Side-chain swaps in an antibody Fv against a bacterial oxidoreductase C-terminal domain-containing protein

The target is a bacterial oxidoreductase C-terminal domain-containing protein: AGLSTGHDRAVLRGDPATRSFSVVYLKQGRVIAIDCVNATKDYVQGRMIVTAGLQATPGQLADTRTPLKELLAS

Our starting Fv, with VH and VL each numbered sequentially, is: VH: EVQLVESGGGLVKPGGSLRLSCAASGFTLDASLIHWVRQAPGKGLEWVSSIFVIALAIYYADSVKGRFTISRDNSGNSLFLQMNSLRVEDTAVYYCARAEFPGRISIDGEFDFNWGQGTLVTVSS VL: QSVLTQTPSASGTPGQRVTISCSGSRSSIRGYYIYWFQQFPGAAPQLLIYRNNNRASGVPARFSGSKSDTSASLAISGLRSEDEAHYYCAAQGANTLILVFGGGTKVTVL

Modelled complex:
Amino acid sequence: AGLSTGHDRAVLRGDPATRSFSVVYLKQGRVIAIDCVNATKDYVQGRMIVTAGLQATPGQLADTRTPLKELLAS
Amino acid sequence: EVQLVESGGGLVKPGGSLRLSCAASGFTLDASLIHWVRQAPGKGLEWVSSIFVIALAIYYADSVKGRFTISRDNSGNSLFLQMNSLRVEDTAVYYCARAEFPGRISIDGEFDFNWGQGTLVTVSS
Amino acid sequence: QSVLTQTPSASGTPGQRVTISCSGSRSSIRGYYIYWFQQFPGAAPQLLIYRNNNRASGVPARFSGSKSDTSASLAISGLRSEDEAHYYCAAQGANTLILVFGGGTKVTVL
Repeated sequence: AGLSTGHDRAVLRGDPATRSFSVVYLKQGRVIAIDCVNATKDYVQGRMIVTAGLQATPGQLADTRTPLKELLAS
Repeated sequence: EVQLVESGGGLVKPGGSLRLSCAASGFTLDASLIHWVRQAPGKGLEWVSSIFVIALAIYYADSVKGRFTISRDNSGNSLFLQMNSLRVEDTAVYYCARAEFPGRISIDGEFDFNWGQGTLVTVSS
Repeated sequence: QSVLTQTPSASGTPGQRVTISCSGSRSSIRGYYIYWFQQFPGAAPQLLIYRNNNRASGVPARFSGSKSDTSASLAISGLRSEDEAHYYCAAQGANTLILVFGGGTKVTVL
């Protein structure tokens, strides 16, 4: 459940009305989980950022113009 | 402990309406995928609708689309299923069930799928 | 394909192995996670197997799941009288909210 993930913030990427979106879960700024609906690039790249324990802001994660893997370059 | 309790079932005539509730405890709804599933007497399980609560992404089976609507109460831990234009074939026990998102990528990898005990809806003249 | 086909019934004597199948009527199930639920008379379903072959917490090891491109199976080894129930498969894509159930299999312990 959401409690079992331990997240303190959730960030929506994309628009659910399009039936293509992702939700990124943060704990103290660290990415700990991601759910993807019809979002293949986010699914693949999401595994990278979860494995890395990426530190990111909600604003960075919400911006769909930035592929998730590009946040790892910092 | 995760619990879900359905309520609001009863007897209604064809064309009528009922509102079912799914009251959740032991978890927050936001990160959950909630399903409504029904079972007609003596029959199998039939998916009715789902909501990914945090995104308010809602899906309905074709048989109920346009007649049933999921909503969330403002207090945050109950969901409603508004059922309008009811038909005899909507007669069933209605369950709500909570699941982890099926393809979630996470550090811990836990997965549960928890069912309520159901509420009976009877549509009969 | 929106329908999963299950064998309608299966039976065995205590100690035997019983296998239940579940297949997509018109298409591959390769891209789907398969779940299995157990339902006793008068009770809500309970999760047995998730994501094809993982046992839910508290489920005995005699229950096992498997999946190929075209079908999924639930096996009950060492059948016991308390295993008499209906069993349902369900399919869901890894990244979708839509859930499809099979028609159910009644397991009888002789």

Every structure and binding effect here is predicted by computer, not measured in a laboratory.

1. The verdict on swapping VH glycine 103 to glutamine, in CDR-H3, is greatly reduced predicted binding. Glycine only grazes target Tyr43, whereas glutamine rests against it and makes a backbone hydrogen bond with target Cys36. Elsewhere, though, VH Arg104 loses target Tyr25 and VH Phe52 loses target Asp35. The loop may accommodate glutamine poorly among its present neighbours.

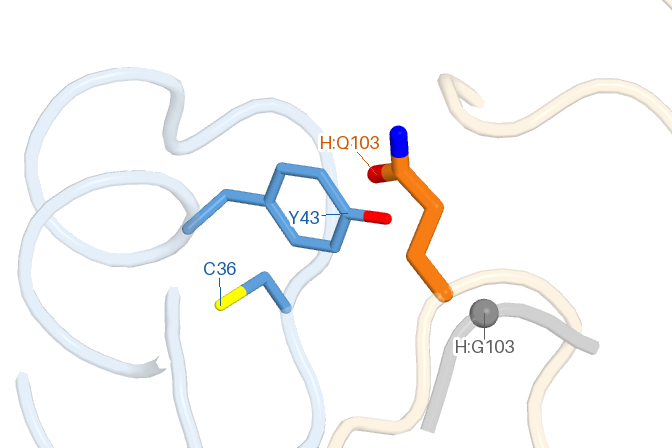
VH glycine 103 to glutamine beside target Cys36 and Tyr43, with the old side chain gray, the new one orange and target residues blue. Throughout, dashed lines are the polar contacts of just the one model drawn; the text follows the consensus of the predictions, so the two can differ.

2. What swapping VH phenylalanine 52 to tyrosine does, basically, is boost predicted binding. This CDR-H2 ring still lies against target Phe21, Val23 and Asp35, but the added hydroxyl hydrogen bonds to target Tyr25 and Asp35. VH Arg104 gives up its contact with Tyr25, apparently an affordable trade for a ring that suits both the greasy and polar parts of this patch. This candidate becomes the running best.

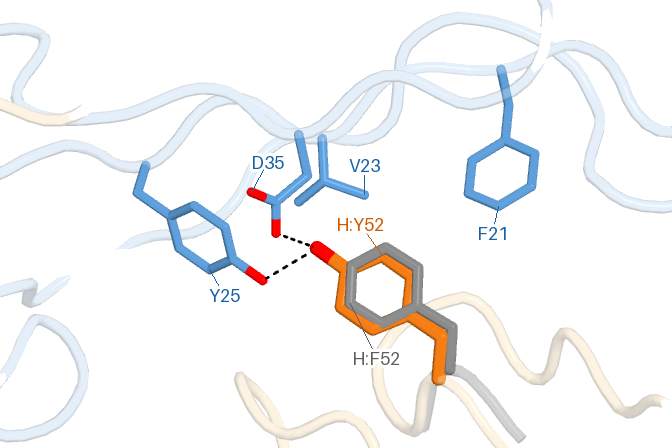
VH phenylalanine 52 to tyrosine, with target Phe21, Val23, Tyr25 and Asp35.

3. Note that swapping VH proline 102 to valine and VL glutamine 92 to glutamate is expected to strengthen the complex. These positions, in CDR-H3 and CDR-L3, have no lasting contact with the target before or after. The contacts therefore don't explain the gain, and we can't credit either swap alone. Both join the running best.

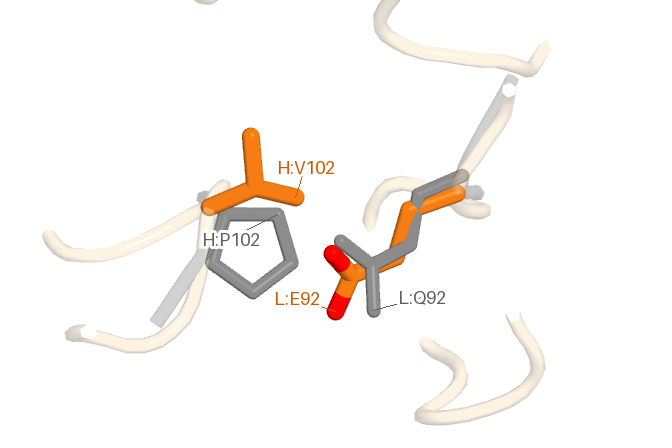
VH proline 102 to valine and VL glutamine 92 to glutamate, with no target residue near enough to draw.

4. If we swap VH tyrosine 52 to histidine and VL leucine 97 to isoleucine, the Fv is predicted to bind worse. Histidine keeps target Val23 and the hydrogen bond to Asp35, but loses Phe21 and the bond to Tyr25. Isoleucine, in CDR-L3, settles against target Val37, which leucine only brushes. The smaller ring is a plausible cause, though the swaps come together.

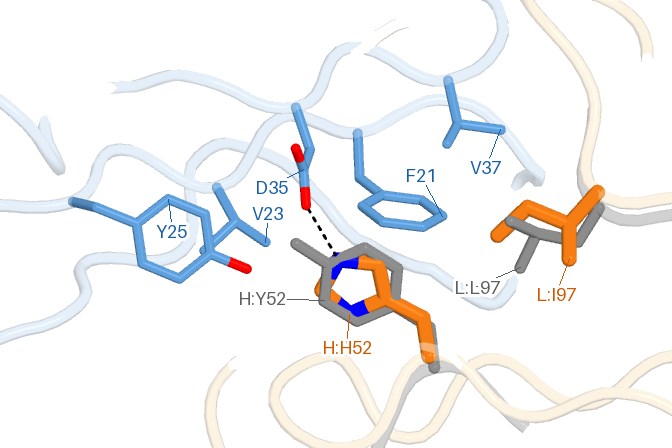
VH tyrosine 52 to histidine and VL leucine 97 to isoleucine, with target Phe21, Tyr25, Asp35 and Val37.

5. The verdict on VH glycine 103 to glutamine, now made in the updated running best, is again much weaker predicted binding. It gains the same backbone bond to target Cys36 and packing against Tyr43, and this time nothing is lost elsewhere. So the contacts leave the penalty unexplained; strain in the loop is one possibility.

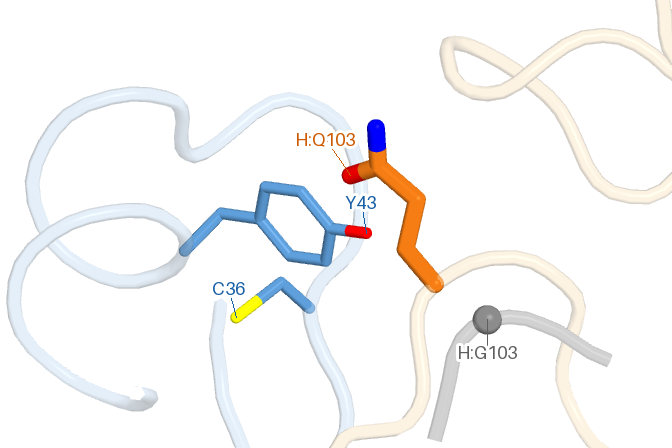
VH glycine 103 to glutamine, with target Cys36 and Tyr43.

6. What swapping VH phenylalanine 101 to leucine does is reduce modelled binding. The CDR-H3 ring spans Asp35, Cys36 and Val37 along a target strand, while leucine reaches only Asp35. VH Arg104 also slips off target Ala33. Presumably the trouble is that packing is lost with nothing to replace it.

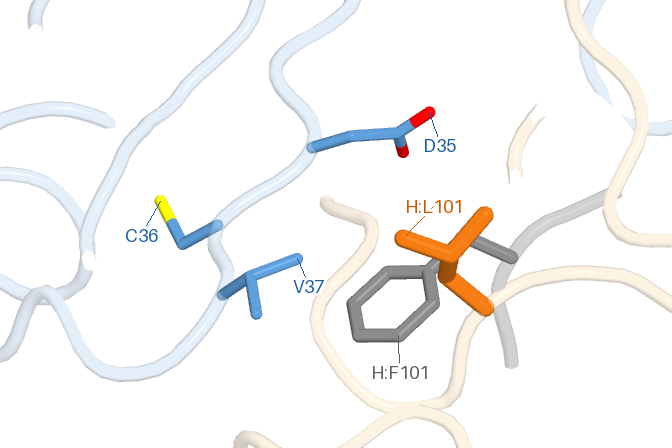
VH phenylalanine 101 to leucine, with target Asp35, Cys36 and Val37.

7. Note that swapping VH glycine 26 to serine is expected to leave the complex about as stable as before. Neither residue at this CDR-H1 position makes steady contact with the target, so the hydroxyl seems to have little to offer. We keep glycine.

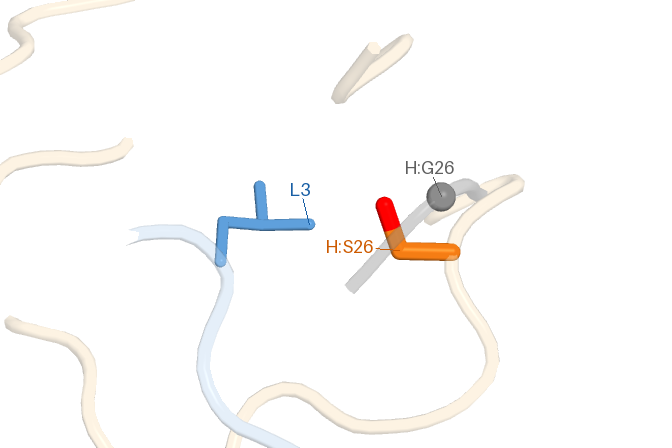
VH glycine 26 to serine, with target Leu3.

8. If we swap VL asparagine 95 to leucine and VL threonine 96 to valine, the Fv is predicted to bind about equally well. Leucine keeps the backbone hydrogen bond with target Asn38 and adds contact with Cys36 and Tyr43, while valine just skims Asn38. Extra hydrophobic surface on CDR-L3 appears to buy little, and the running best stands.

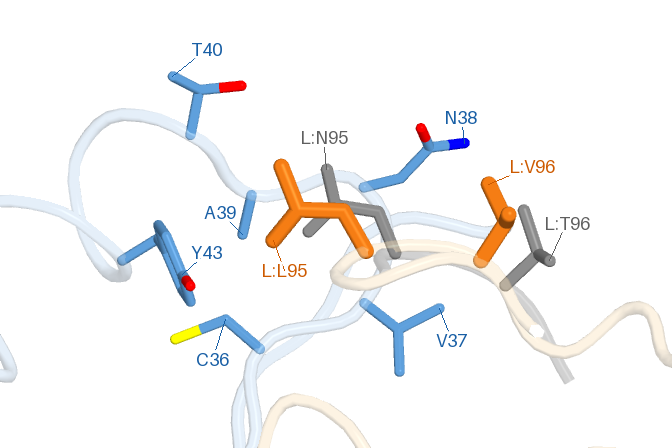
VL asparagine 95 to leucine and threonine 96 to valine, with target Cys36, Asn38 and Tyr43.

9. The verdict on VH phenylalanine 101 to tyrosine with VH glycine 103 to aspartate is essentially unchanged predicted binding. Tyrosine preserves the ring's packing and hydrogen bonds to the backbone of target Cys36, and aspartate bonds to target Tyr43. Polar groups must shed water to form such bonds, which may cancel the benefit. Neither swap is kept.

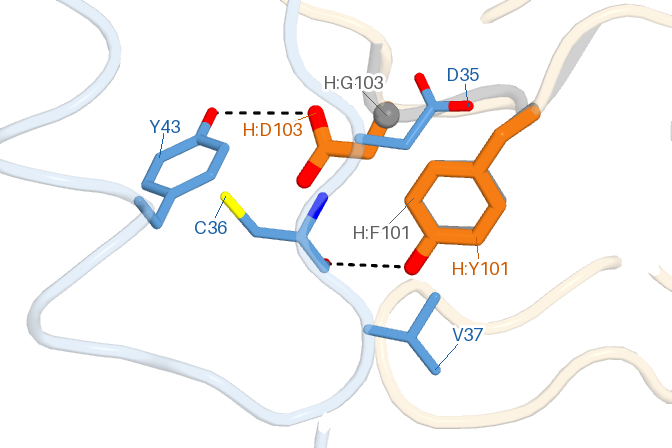
VH phenylalanine 101 to tyrosine and glycine 103 to aspartate, with target Asp35, Cys36, Val37 and Tyr43.

10. What swapping VH tyrosine 52 to arginine and VH alanine 55 to tryptophan does is sharply reduce computed binding. This candidate can't be placed reliably on the target, so we have no new contacts to read. In the running best, tyrosine bonds to target Tyr25 and Asp35, and alanine nestles against target Pro16 and Phe21. Losing the ring, crowding the alanine's site, or both could be responsible.

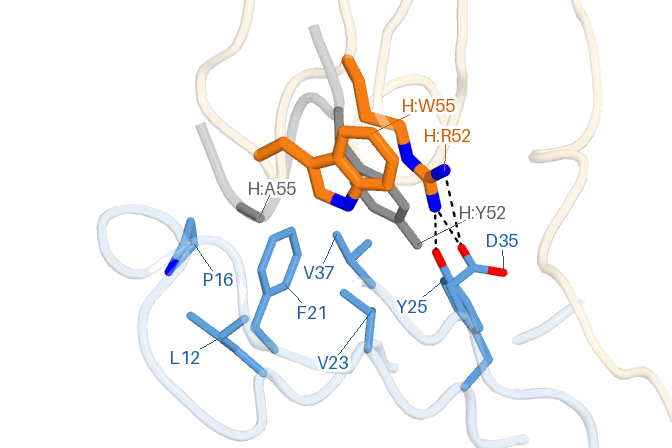
VH tyrosine 52 to arginine and alanine 55 to tryptophan, with target Pro16, Phe21, Tyr25 and Asp35.

11. Note that swapping VH arginine 104 to histidine and VL asparagine 95 to lysine is expected to weaken the complex greatly. In the running best, arginine forms a salt bridge with target Asp35, touches Ala33 and is again bonded to Tyr25. Histidine, shorter and mostly neutral, holds only Asp35, without the salt bridge. Lysine touches target Asn38 but loses the backbone bond there. I suspect the missing charge pair, though this candidate doesn't isolate it.

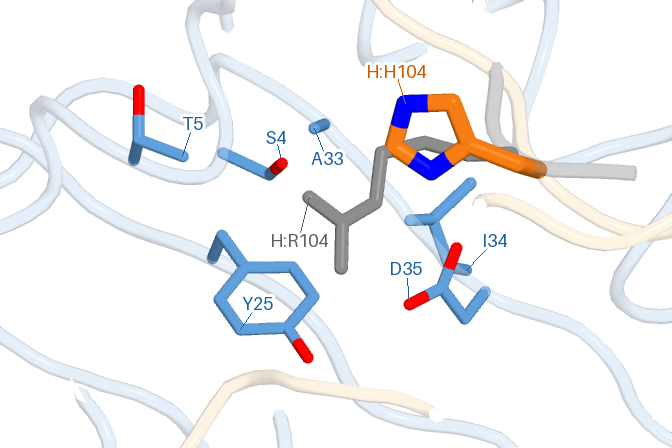
VH arginine 104 to histidine, with target Tyr25, Ala33 and Asp35.

12. If we swap VH tyrosine 52 to phenylalanine and VH phenylalanine 101 to proline, the Fv is predicted to bind far worse. Position 52 loses its hydrogen bonds to target Tyr25 and Asp35, undoing candidate 2. Proline touches target Asp35 but not Cys36 or Val37. A new backbone bond between VH Gly103 and target Cys36 evidently doesn't compensate.

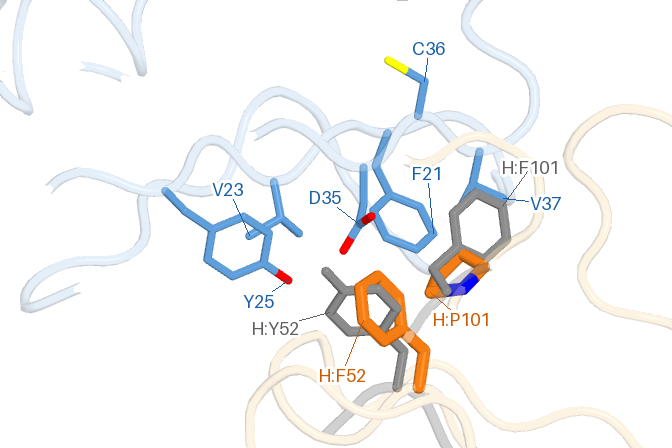
VH tyrosine 52 to phenylalanine and phenylalanine 101 to proline, with target Tyr25, Asp35, Cys36 and Val37.

13. The verdict on VH phenylalanine 101 to proline with VH glycine 103 to glutamine is improved predicted binding. Proline again touches only target Asp35, but glutamine now lies against target Cys36 as well as Tyr43, and makes the backbone bond to Cys36. VL Ala94 gains a backbone bond with target Asn38. Glutamine alone hurts this same design in candidate 5, so its effect depends on position 101; perhaps removing the ring makes room, or proline reshapes the loop. Both swaps enter the running best.

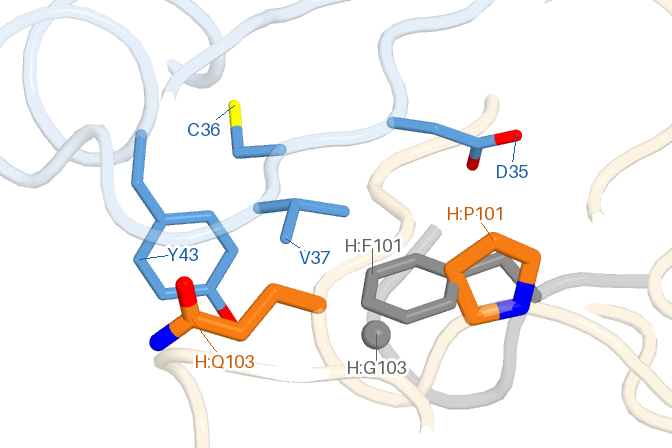
VH phenylalanine 101 to proline and glycine 103 to glutamine, with target Asp35, Cys36, Val37 and Tyr43.

14. What swapping VH tyrosine 59 to glutamate and VH serine 106 to phenylalanine does is cut predicted binding severely. Glutamate trades packing against target Arg19 for a salt bridge, while VH Ile58 loses its backbone hydrogen bond to that arginine. Phenylalanine touches target Ala33 just as serine does. The bridge may be a poor exchange, or the ring too bulky; we keep neither.

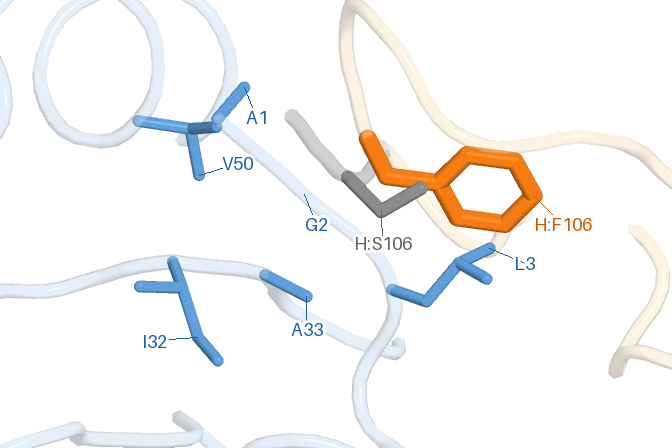
VH serine 106 to phenylalanine, with target Leu3, Ile32 and Ala33.

15. Note that swapping VH alanine 55 to proline and VH alanine 99 to serine is expected to weaken the complex. Proline adds target Leu12 and Val23 to the existing Pro16 and Phe21 contacts, but neighbouring VH Ile54 loses Val23. Position 99 has no steady target contact either way. Proline may distort CDR-H2, although an indirect effect of serine remains possible.

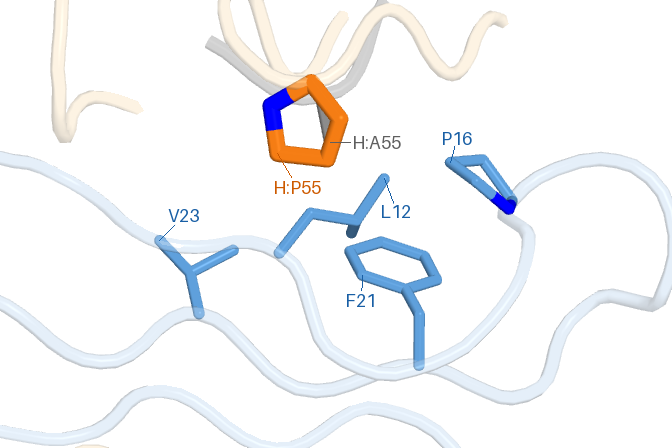
VH alanine 55 to proline, with target Leu12, Pro16, Phe21 and Val23.

The overall best is candidate 13, carrying VH Tyr52, Pro101, Val102 and Gln103, plus VL Glu92. Its interface is modelled with confidence, and it is predicted to bind far better than the start.

Here is its sequence: VH: EVQLVESGGGLVKPGGSLRLSCAASGFTLDASLIHWVRQAPGKGLEWVSSIYVIALAIYYADSVKGRFTISRDNSGNSLFLQMNSLRVEDTAVYYCARAEPVQRISIDGEFDFNWGQGTLVTVSS VL: QSVLTQTPSASGTPGQRVTISCSGSRSSIRGYYIYWFQQFPGAAPQLLIYRNNNRASGVPARFSGSKSDTSASLAISGLRSEDEAHYYCAAEGANTLILVFGGGTKVTVL

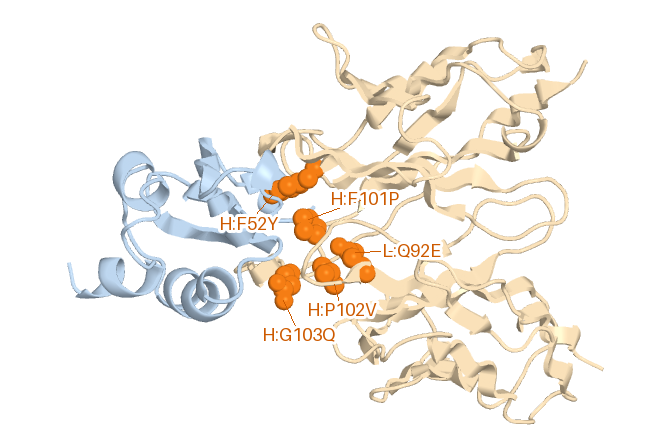
The whole final complex, with the target pale blue, the binder pale orange and side chains that differ from the start as orange spheres.

So what does this target want? In CDR-H2, the predictions favor tyrosine at VH 52, with its ring against target Phe21 and Val23 and its hydroxyl bonded to Tyr25 and Asp35. On the evidence of paired swaps, they also favor a small VH Ala55, an aromatic VH Tyr59 against target Arg19, and a positive VH Arg104 opposite target Asp35.

In CDR-H3, they favor VH Pro101 and Gln103 together, with glutamine meeting target Cys36 and Tyr43. VH Ile105 and Ile107, never varied, pair their backbones with the target strand at Ile34 and Ile32 and add hydrophobic packing.

The predictions argue against VH Gln103 while Phe101 remains, against shrinking that ring without replacing its contacts, and, less certainly, against bulk at VH 55 or 106 and proline at VH 55. Extra contacts alone don't reliably improve predicted binding, so judge each side chain together with its neighbours.